Biochemist: The target is a cupin 2 conserved barrel domain-containing protein, and the binder is a nanobody, numbered sequentially rather than by an antibody scheme.

Target: MANLLEIVQKLSGGTSTWASEWVDNFNGNQVEIRVMRGAIANWHTHTDTDEMFVVLSDSVAIDTQNGSFNLVQNDCLVVKAGTQNRARTESTATLMTLISPTP

Starting binder: QVQLVETGGGLVQPGGSLRLSCTASGFTFINYELNWVRQAPGKGLEWLSGISGLGKPTSYADSVKGRFTISRDNAKNTLYLQMNSLQPDDTAVYFCARLPDDDGPGEIDAMAYWGQGTQVTVSS

Computed backbone of the complex, before any changes:
């Protein structure tokens, strides 16, 4: 059993631009909590699996090759398999991610 | 096992050109952004360029914009760096590098996998 807000509080105690903690595995997805502070993720693609972003606080943009999605608290986005994407924020954001590990 | 192997370095005169290659194995190549980084004698690491898995977008350090071109061939699992108008200050060991995860921070300090490097020497 995990409390997501306790994990967010733990990660928010740091000053790094990027922090994450594993929550659990769910049907082959790694469920993680991520805090981003003025951070830009690398571009990546999951060729065989979807990726889900859930915004827990503040805001994040998800860039794709076909355009960007601006997500705010309580927004959820599924990025379909084969879509190149990255998360970025100019401020602070906390997210839950469901991502299948790639080989 | 993730492996990155650089080739194509050598001795070149000022104003000359070289093309570096980085052959990758042990991971799904198209899923990952890849980067070129160099280390000049007695200096720290300098990030030069990055390219996303699909080949766009690309990014460059100001020091190499207009002279260097990053590209990739996903059918051959190979990353390239075309270097033109080379000058003595470009003398360095050149590395290709990959982040630990396909979705992770895009900073040089986060690079987890490195090739052995290839020496480029620019001198008359």
């Amino acid at each position: 059993m995990a409390n997501l807000l306790e994990i967010v509080q733990k990660l928010s105690g740091g000053t790094s631009t990027w922090a994450s903690e594993w929550v659990d595995n769910f049907n082959g997805n790694q469920v993680e909590i991520r805090v981003m502070r003025g951070a830009i993720a690398n571009w990546h693609t999951h060729t065989d699996t979807d990726e889900m972003f859930v915004v827990l606080s503040d805001s994040v943009a998800i860039d794709t090759q076909n355009g960007s999605f601006n997500l705010v608290q309580n927004d959820c986005l599924v990025v379909k398999a084969g879509t190149q994407n990255r998360a970025r924020t100019e401020s602070t954001a906390t997210l839950m991610t469901l991502i299948s590990p790639t080989p | 096992q993730v492996q990155l192997v650089e080739t194509g370095g050598g001795l070149v005169q000022p104003g000359g050109s070289l093309r570096l290659s980085c052959t990758a194995s042990g991971f799904t190549f198209i899923n990952y952004e890849l980067n070129w980084v160099r280390q000049a004698p007695g200096k720290g690491l300098e990030w030069l360029s990055g390219i996303s898995g699909l080949g766009k977008p690309t990014s460059y350090a100001d020091s190499v914009k207009g002279r260097f071109t990053i590209s990739r061939d996903n059918a051959k699992n190979t990353l390239y760096l075309q270097m033109n108008s080379l000058q003595p200050d470009d003398t360095a060991v050149y590395f290709c590098a990959r982040l630990p995860d396909d979705d992770g921070p895009g900073e040089i300090d986060a690079m987890a996998y490195w090739g052995q490097g290839t020496q480029v020497t620019v001198s008359s």

Where is the site?

Structural biologist: It centres on the target loop from I40 to T47, with Q84 and the strand residues W18 and R34 nearby. All structures and binding changes here are computed, not measured.

Biochemist: Does L54V, in the binder's CDR2, help or hurt?

Structural biologist: It is predicted to hurt. L54 rests against target Q84 and hydrogen-bonds to it through its backbone. Shorter, beta-branched valine may fit less well, but the mutant cannot be placed reliably.

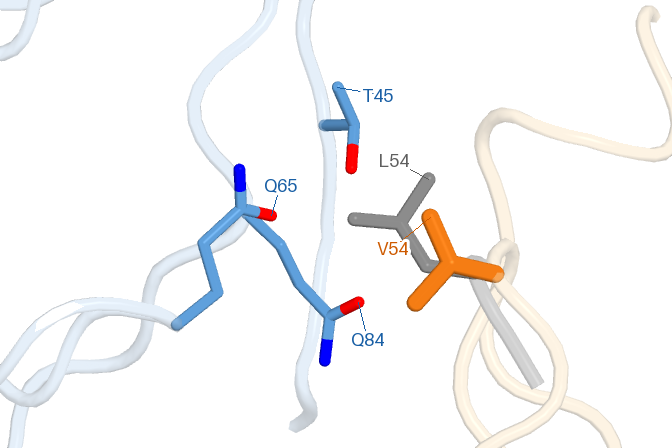
L54V near target Q65 and Q84, with the old side chain gray, the new one orange and target residues blue. Only one of the repeated predictions is pictured each time, with dashes for its possible hydrogen bonds; the discussion ignores those that don't recur across predictions.

Biochemist: After N31Y, in CDR1, does the nanobody bind more or less avidly?

Structural biologist: Less avidly, the prediction suggests. N31 lies against target T45, hydrogen-bonding to its backbone through both side chain and backbone. A bulky ring may disrupt that fit, though the mutant's placement is uncertain.

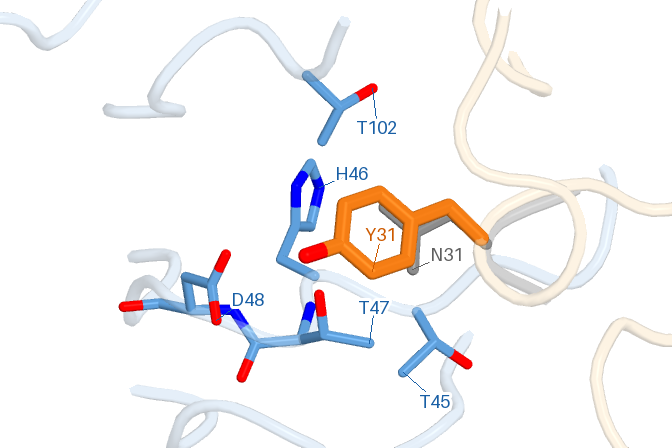
N31Y, laid onto the earlier design's pose, near target T45, H46 and T47.

Biochemist: Weaker or stronger: the binder with D102L, in CDR3?

Structural biologist: Stronger, as modelled, so the edit is kept. Aspartate hydrogen-bonds to target H46 and T102. Leucine gives up those bonds but lies against both H44 and H46, keeping the backbone bond to N42. Binder N31 also gains a bond to target T47. The histidine rings may prefer a nonpolar neighbour.

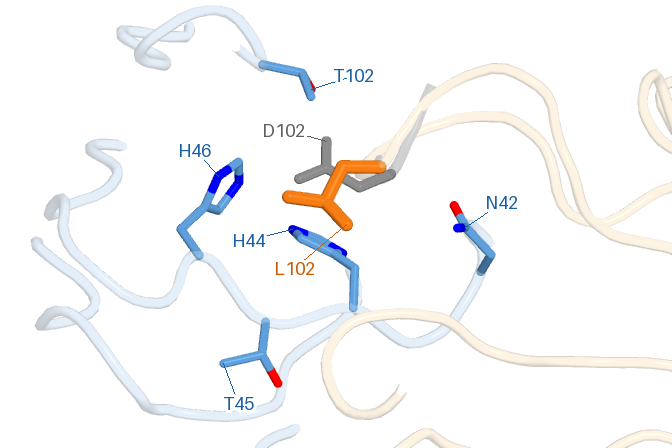
D102L among target N42, H44, H46 and T102.

Biochemist: True or false: adding L99F, also in CDR3, weakens binding.

Structural biologist: False, predicted binding strengthens, and F99 stays. Both side chains touch target N42, but a flat ring may cover its amide better. Binder L102 also gains a backbone bond to target H44.

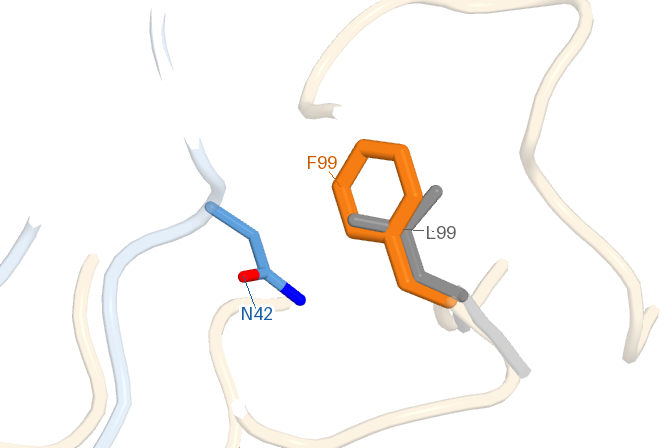
L99F beside target N42.

Biochemist: Would G104Q+Y-bearing neighbour, that is G104Q+G106Y in CDR3, compromise the hold?

Structural biologist: Unlikely; the hold is expected to tighten, and both edits join the best design so far. Binder positions 104 and 106 keep their backbone bonds to target N42 and I40 respectively, and the tyrosine adds packing against N42. Binder D101 trades a backbone bond to N42 for a bond to target T102. Neither edit can be credited alone.

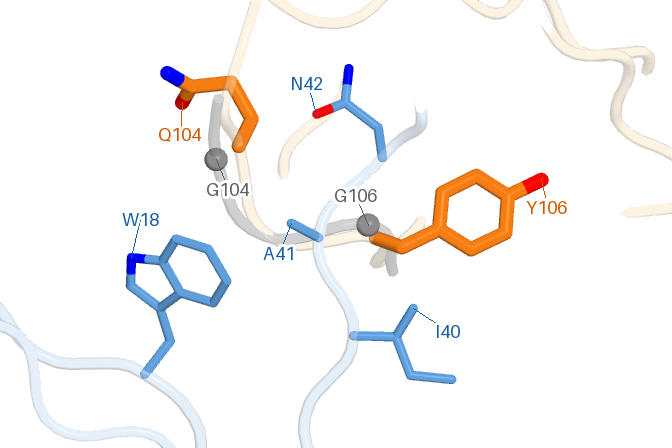
G104Q+G106Y near target W18, I40, A41 and N42.

Biochemist: Does T28H, in CDR1, help or hurt?

Structural biologist: Neither, by prediction, so T28 stays. Both residues only graze target T47, probably too lightly to matter.

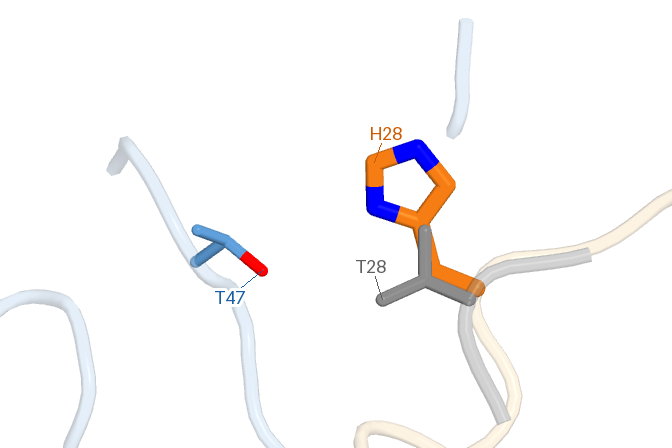
T28H beside target T47.

Biochemist: After T28I+F99Y, is binding more or less avid?

Structural biologist: Far less avid, as computed. Binder I28 still only brushes target T47, Y99 still meets target N42, and Y106 gains contact with target I40. Those contacts don't explain the loss. The added hydroxyl may be poorly accommodated, but neither edit is isolated.

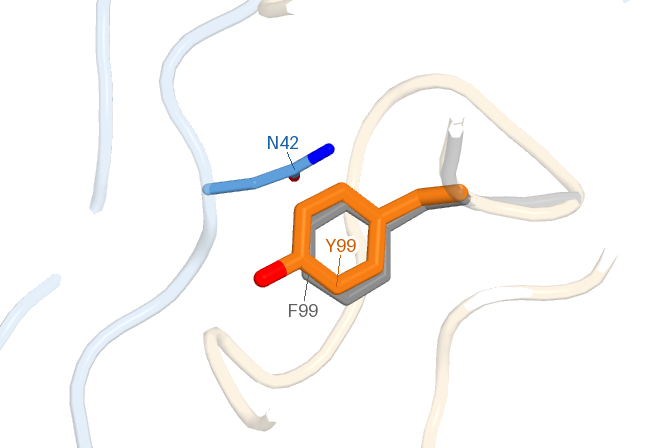
F99Y beside target N42.

Biochemist: Weaker or stronger with N31Y+D103F?

Structural biologist: Much weaker in the prediction, with no dependable binding geometry. In the best design so far, N31 bonds to target T45 and T47, while D103 in CDR3 forms a salt bridge with target R34. Phenylalanine cannot make that bridge, but N31Y is already unfavourable alone in the starting design, so their shares are unclear.

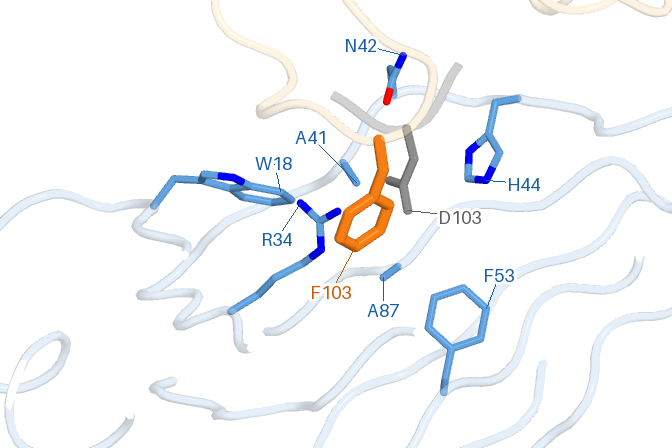
D103F among target W18, R34, H44 and F53.

Biochemist: True or false: S52Y, in CDR2, makes a weaker binder.

Structural biologist: True, predicted binding is far weaker. Serine sits against target W43 and hydrogen-bonds to Q84. Tyrosine reaches further, bonding to target H44 and T45, but binder N31, E33 and G53 each lose a bond, to T45, W43 and Q84 respectively. The ring seems to win its contacts by displacing its neighbours.

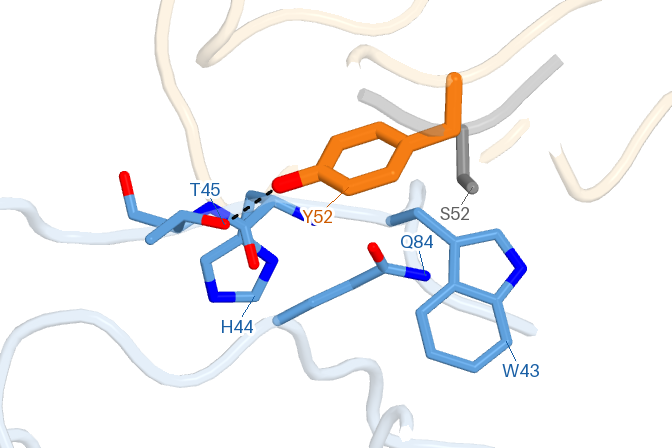
S52Y among target W43, H44, T45 and Q84.

Biochemist: Would P105Y, in CDR3, compromise the hold?

Structural biologist: Yes, severely, the prediction says. Proline rests on target W18. Tyrosine also reaches T17 and A39, but binder D101 and E107 lose their bonds to target T102 and T17. Proline's rigidity may be what shapes this loop.

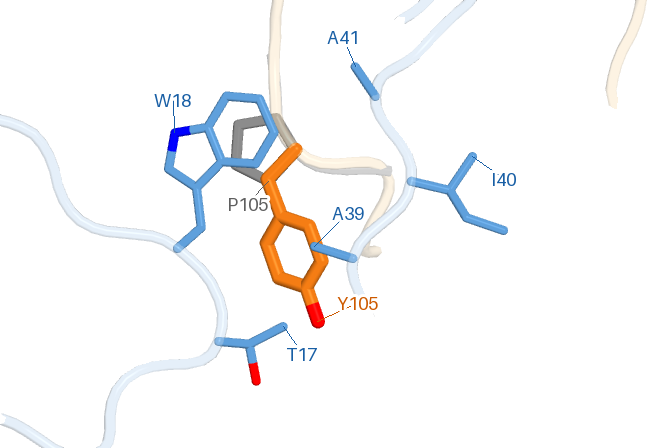
P105Y near target T17, W18 and A39.

Biochemist: Does D103N help or hurt?

Structural biologist: It hurts modelled binding. Aspartate pairs with target R34 but sits near the like-charged E51. Asparagine hydrogen-bonds to both and still touches target H44 and I99. The salt bridge is apparently worth more than relief from the repulsion.

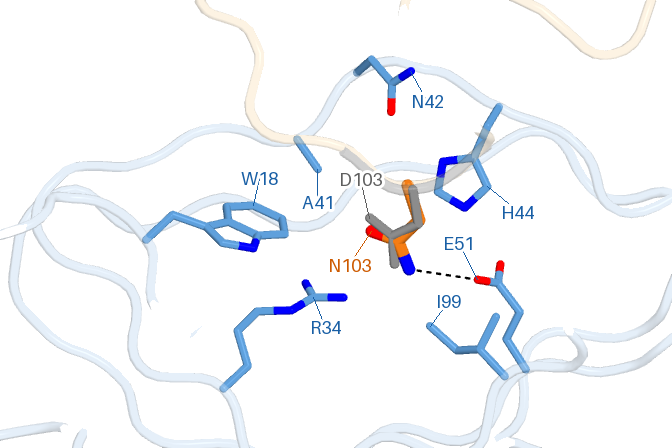
D103N among target R34, H44, E51 and I99.

Biochemist: With N31R+P57Y, does it bind more or less avidly?

Structural biologist: Far less avidly, by prediction. The edits replace the small amide bonded to target T45 and T47 and the CDR2 proline resting on target W43. Either larger residue might crowd the interface, but the mutant's position is too uncertain to tell.

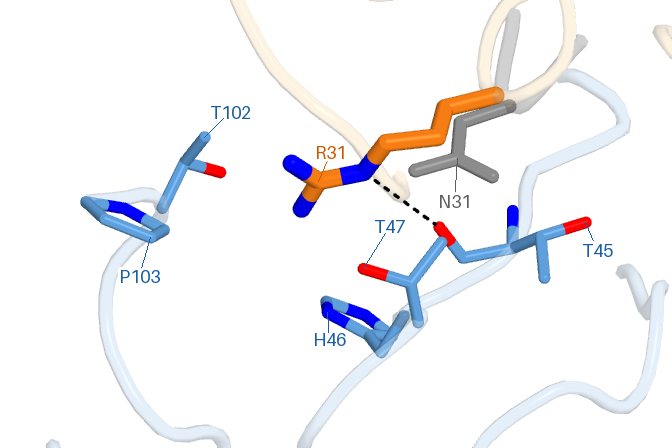
N31R near target T45, H46 and T47.

Biochemist: Weaker or stronger with N31L+Y106S?

Structural biologist: Much weaker, as computed. Leucine keeps the backbone pairing and packing with target T45 but cannot make asparagine's side-chain bonds to T45 and T47. Serine keeps the backbone bond to target I40 and touches A41 instead of N42. The missing hydrogen bonds are a plausible cause, though this pair alone cannot establish it.

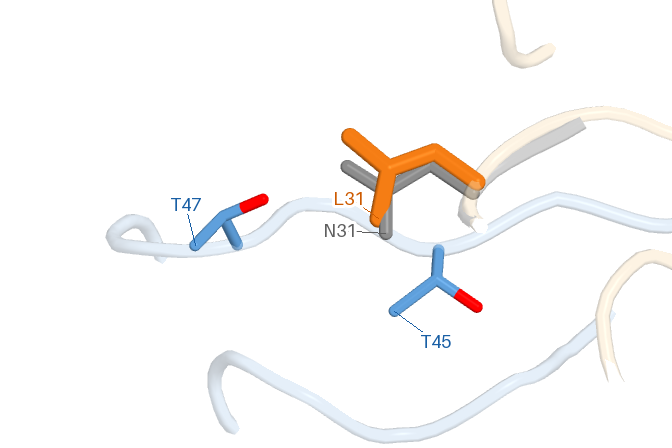
N31L beside target T45 and T47.

Biochemist: True or false: D101N, in CDR3, weakens binding.

Structural biologist: True, according to the prediction. Aspartate's bond to target T102 disappears, leaving asparagine just skimming N42, and binder N31 loses its side-chain bond to the target T45 backbone. The carboxylate may be the better hydrogen-bond acceptor here.

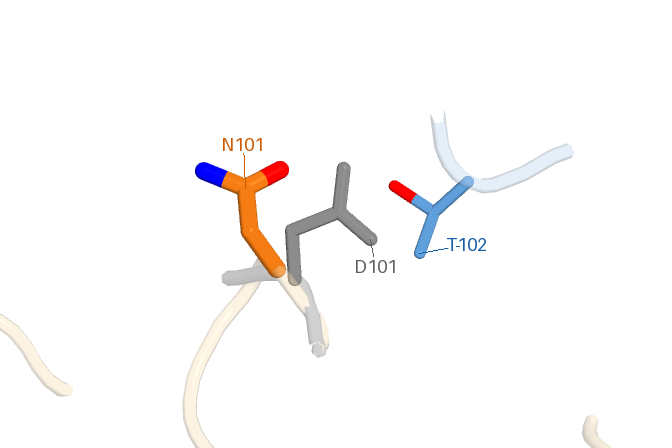
D101N near target T102.

Biochemist: Would P105W loosen the grip?

Structural biologist: Yes, a large loss is expected. Like tyrosine, tryptophan extends beyond target W18 to T17 and A39. Binder D101 and D103 gain backbone bonds, but F99 leaves target N42, and L102 loses its backbone bonds to N42 and H44. Again, replacing proline with a large ring seems to rearrange CDR3.

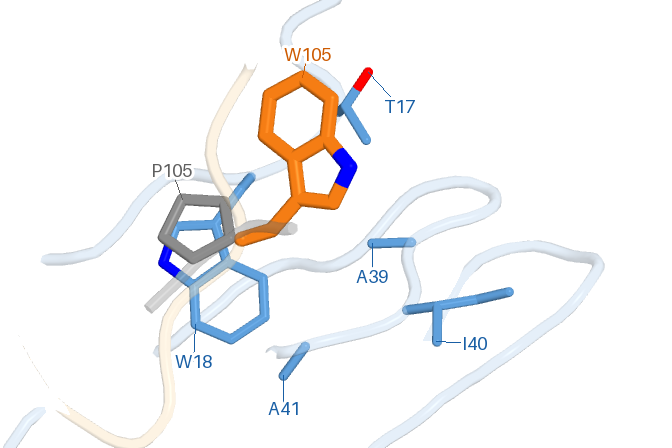
P105W near target T17, W18 and A39.

Biochemist: Does Y106S alone help or hurt?

Structural biologist: Neither; predicted binding barely shifts, and Y106 stays. Serine keeps the backbone bond to target I40 and touches A41 as well as N42. The ring looks dispensable, which points to N31L as the main problem in N31L+Y106S.

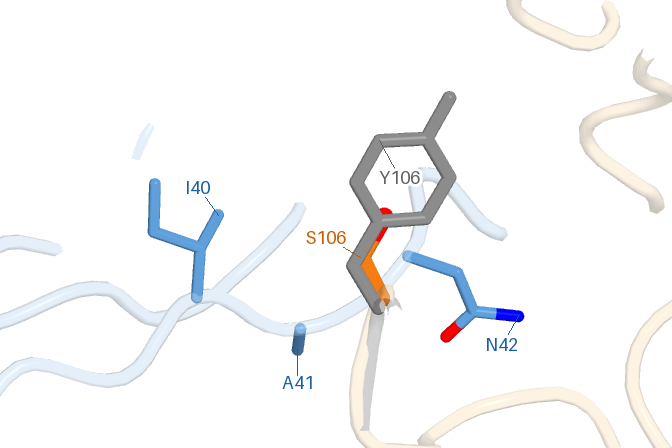
Y106S beside target I40, A41 and N42.

Biochemist: Which design is best overall?

Structural biologist: D102L+L99F+G104Q+G106Y. It is predicted to bind far better than the start, with moderate confidence in the modelled interface.

Final binder: QVQLVETGGGLVQPGGSLRLSCTASGFTFINYELNWVRQAPGKGLEWLSGISGLGKPTSYADSVKGRFTISRDNAKNTLYLQMNSLQPDDTAVYFCARFPDLDQPYEIDAMAYWGQGTQVTVSS

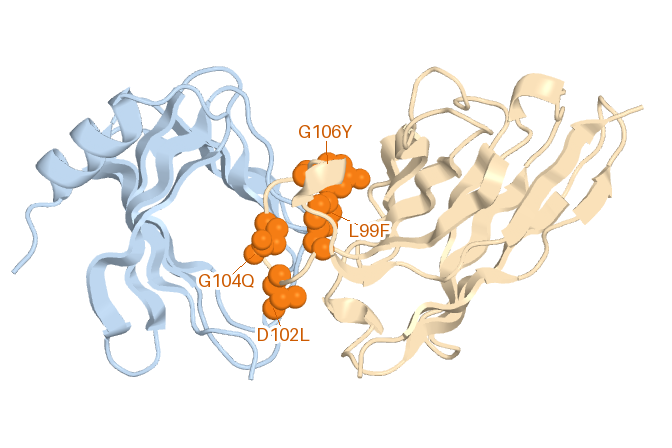
The final complex, with the target pale blue, the binder pale orange and side chains that differ from the start as orange spheres.

Biochemist: So what does this target want from a binder?

Structural biologist: The predictions favor backbone pairing along its loop, with binder positions 31, 33, 104 and 106 meeting target T45, W43, N42 and I40. Around that, they favor nonpolar packing: phenylalanine at binder 99 against target N42, and leucine at 102 against H44 and H46.

They also favor short polar side chains on the binder: asparagine at 31 for target T45 and T47, serine at 52 for Q84, and aspartates at 101 and 103 for T102 and R34. Binder L54 and P105 are best retained, while 28 tolerates histidine and 106 serine.

They argue against neutralising either aspartate, removing the amide at 31, or putting large rings at 52 or 105, where new contacts come at the cost of existing hydrogen bonds.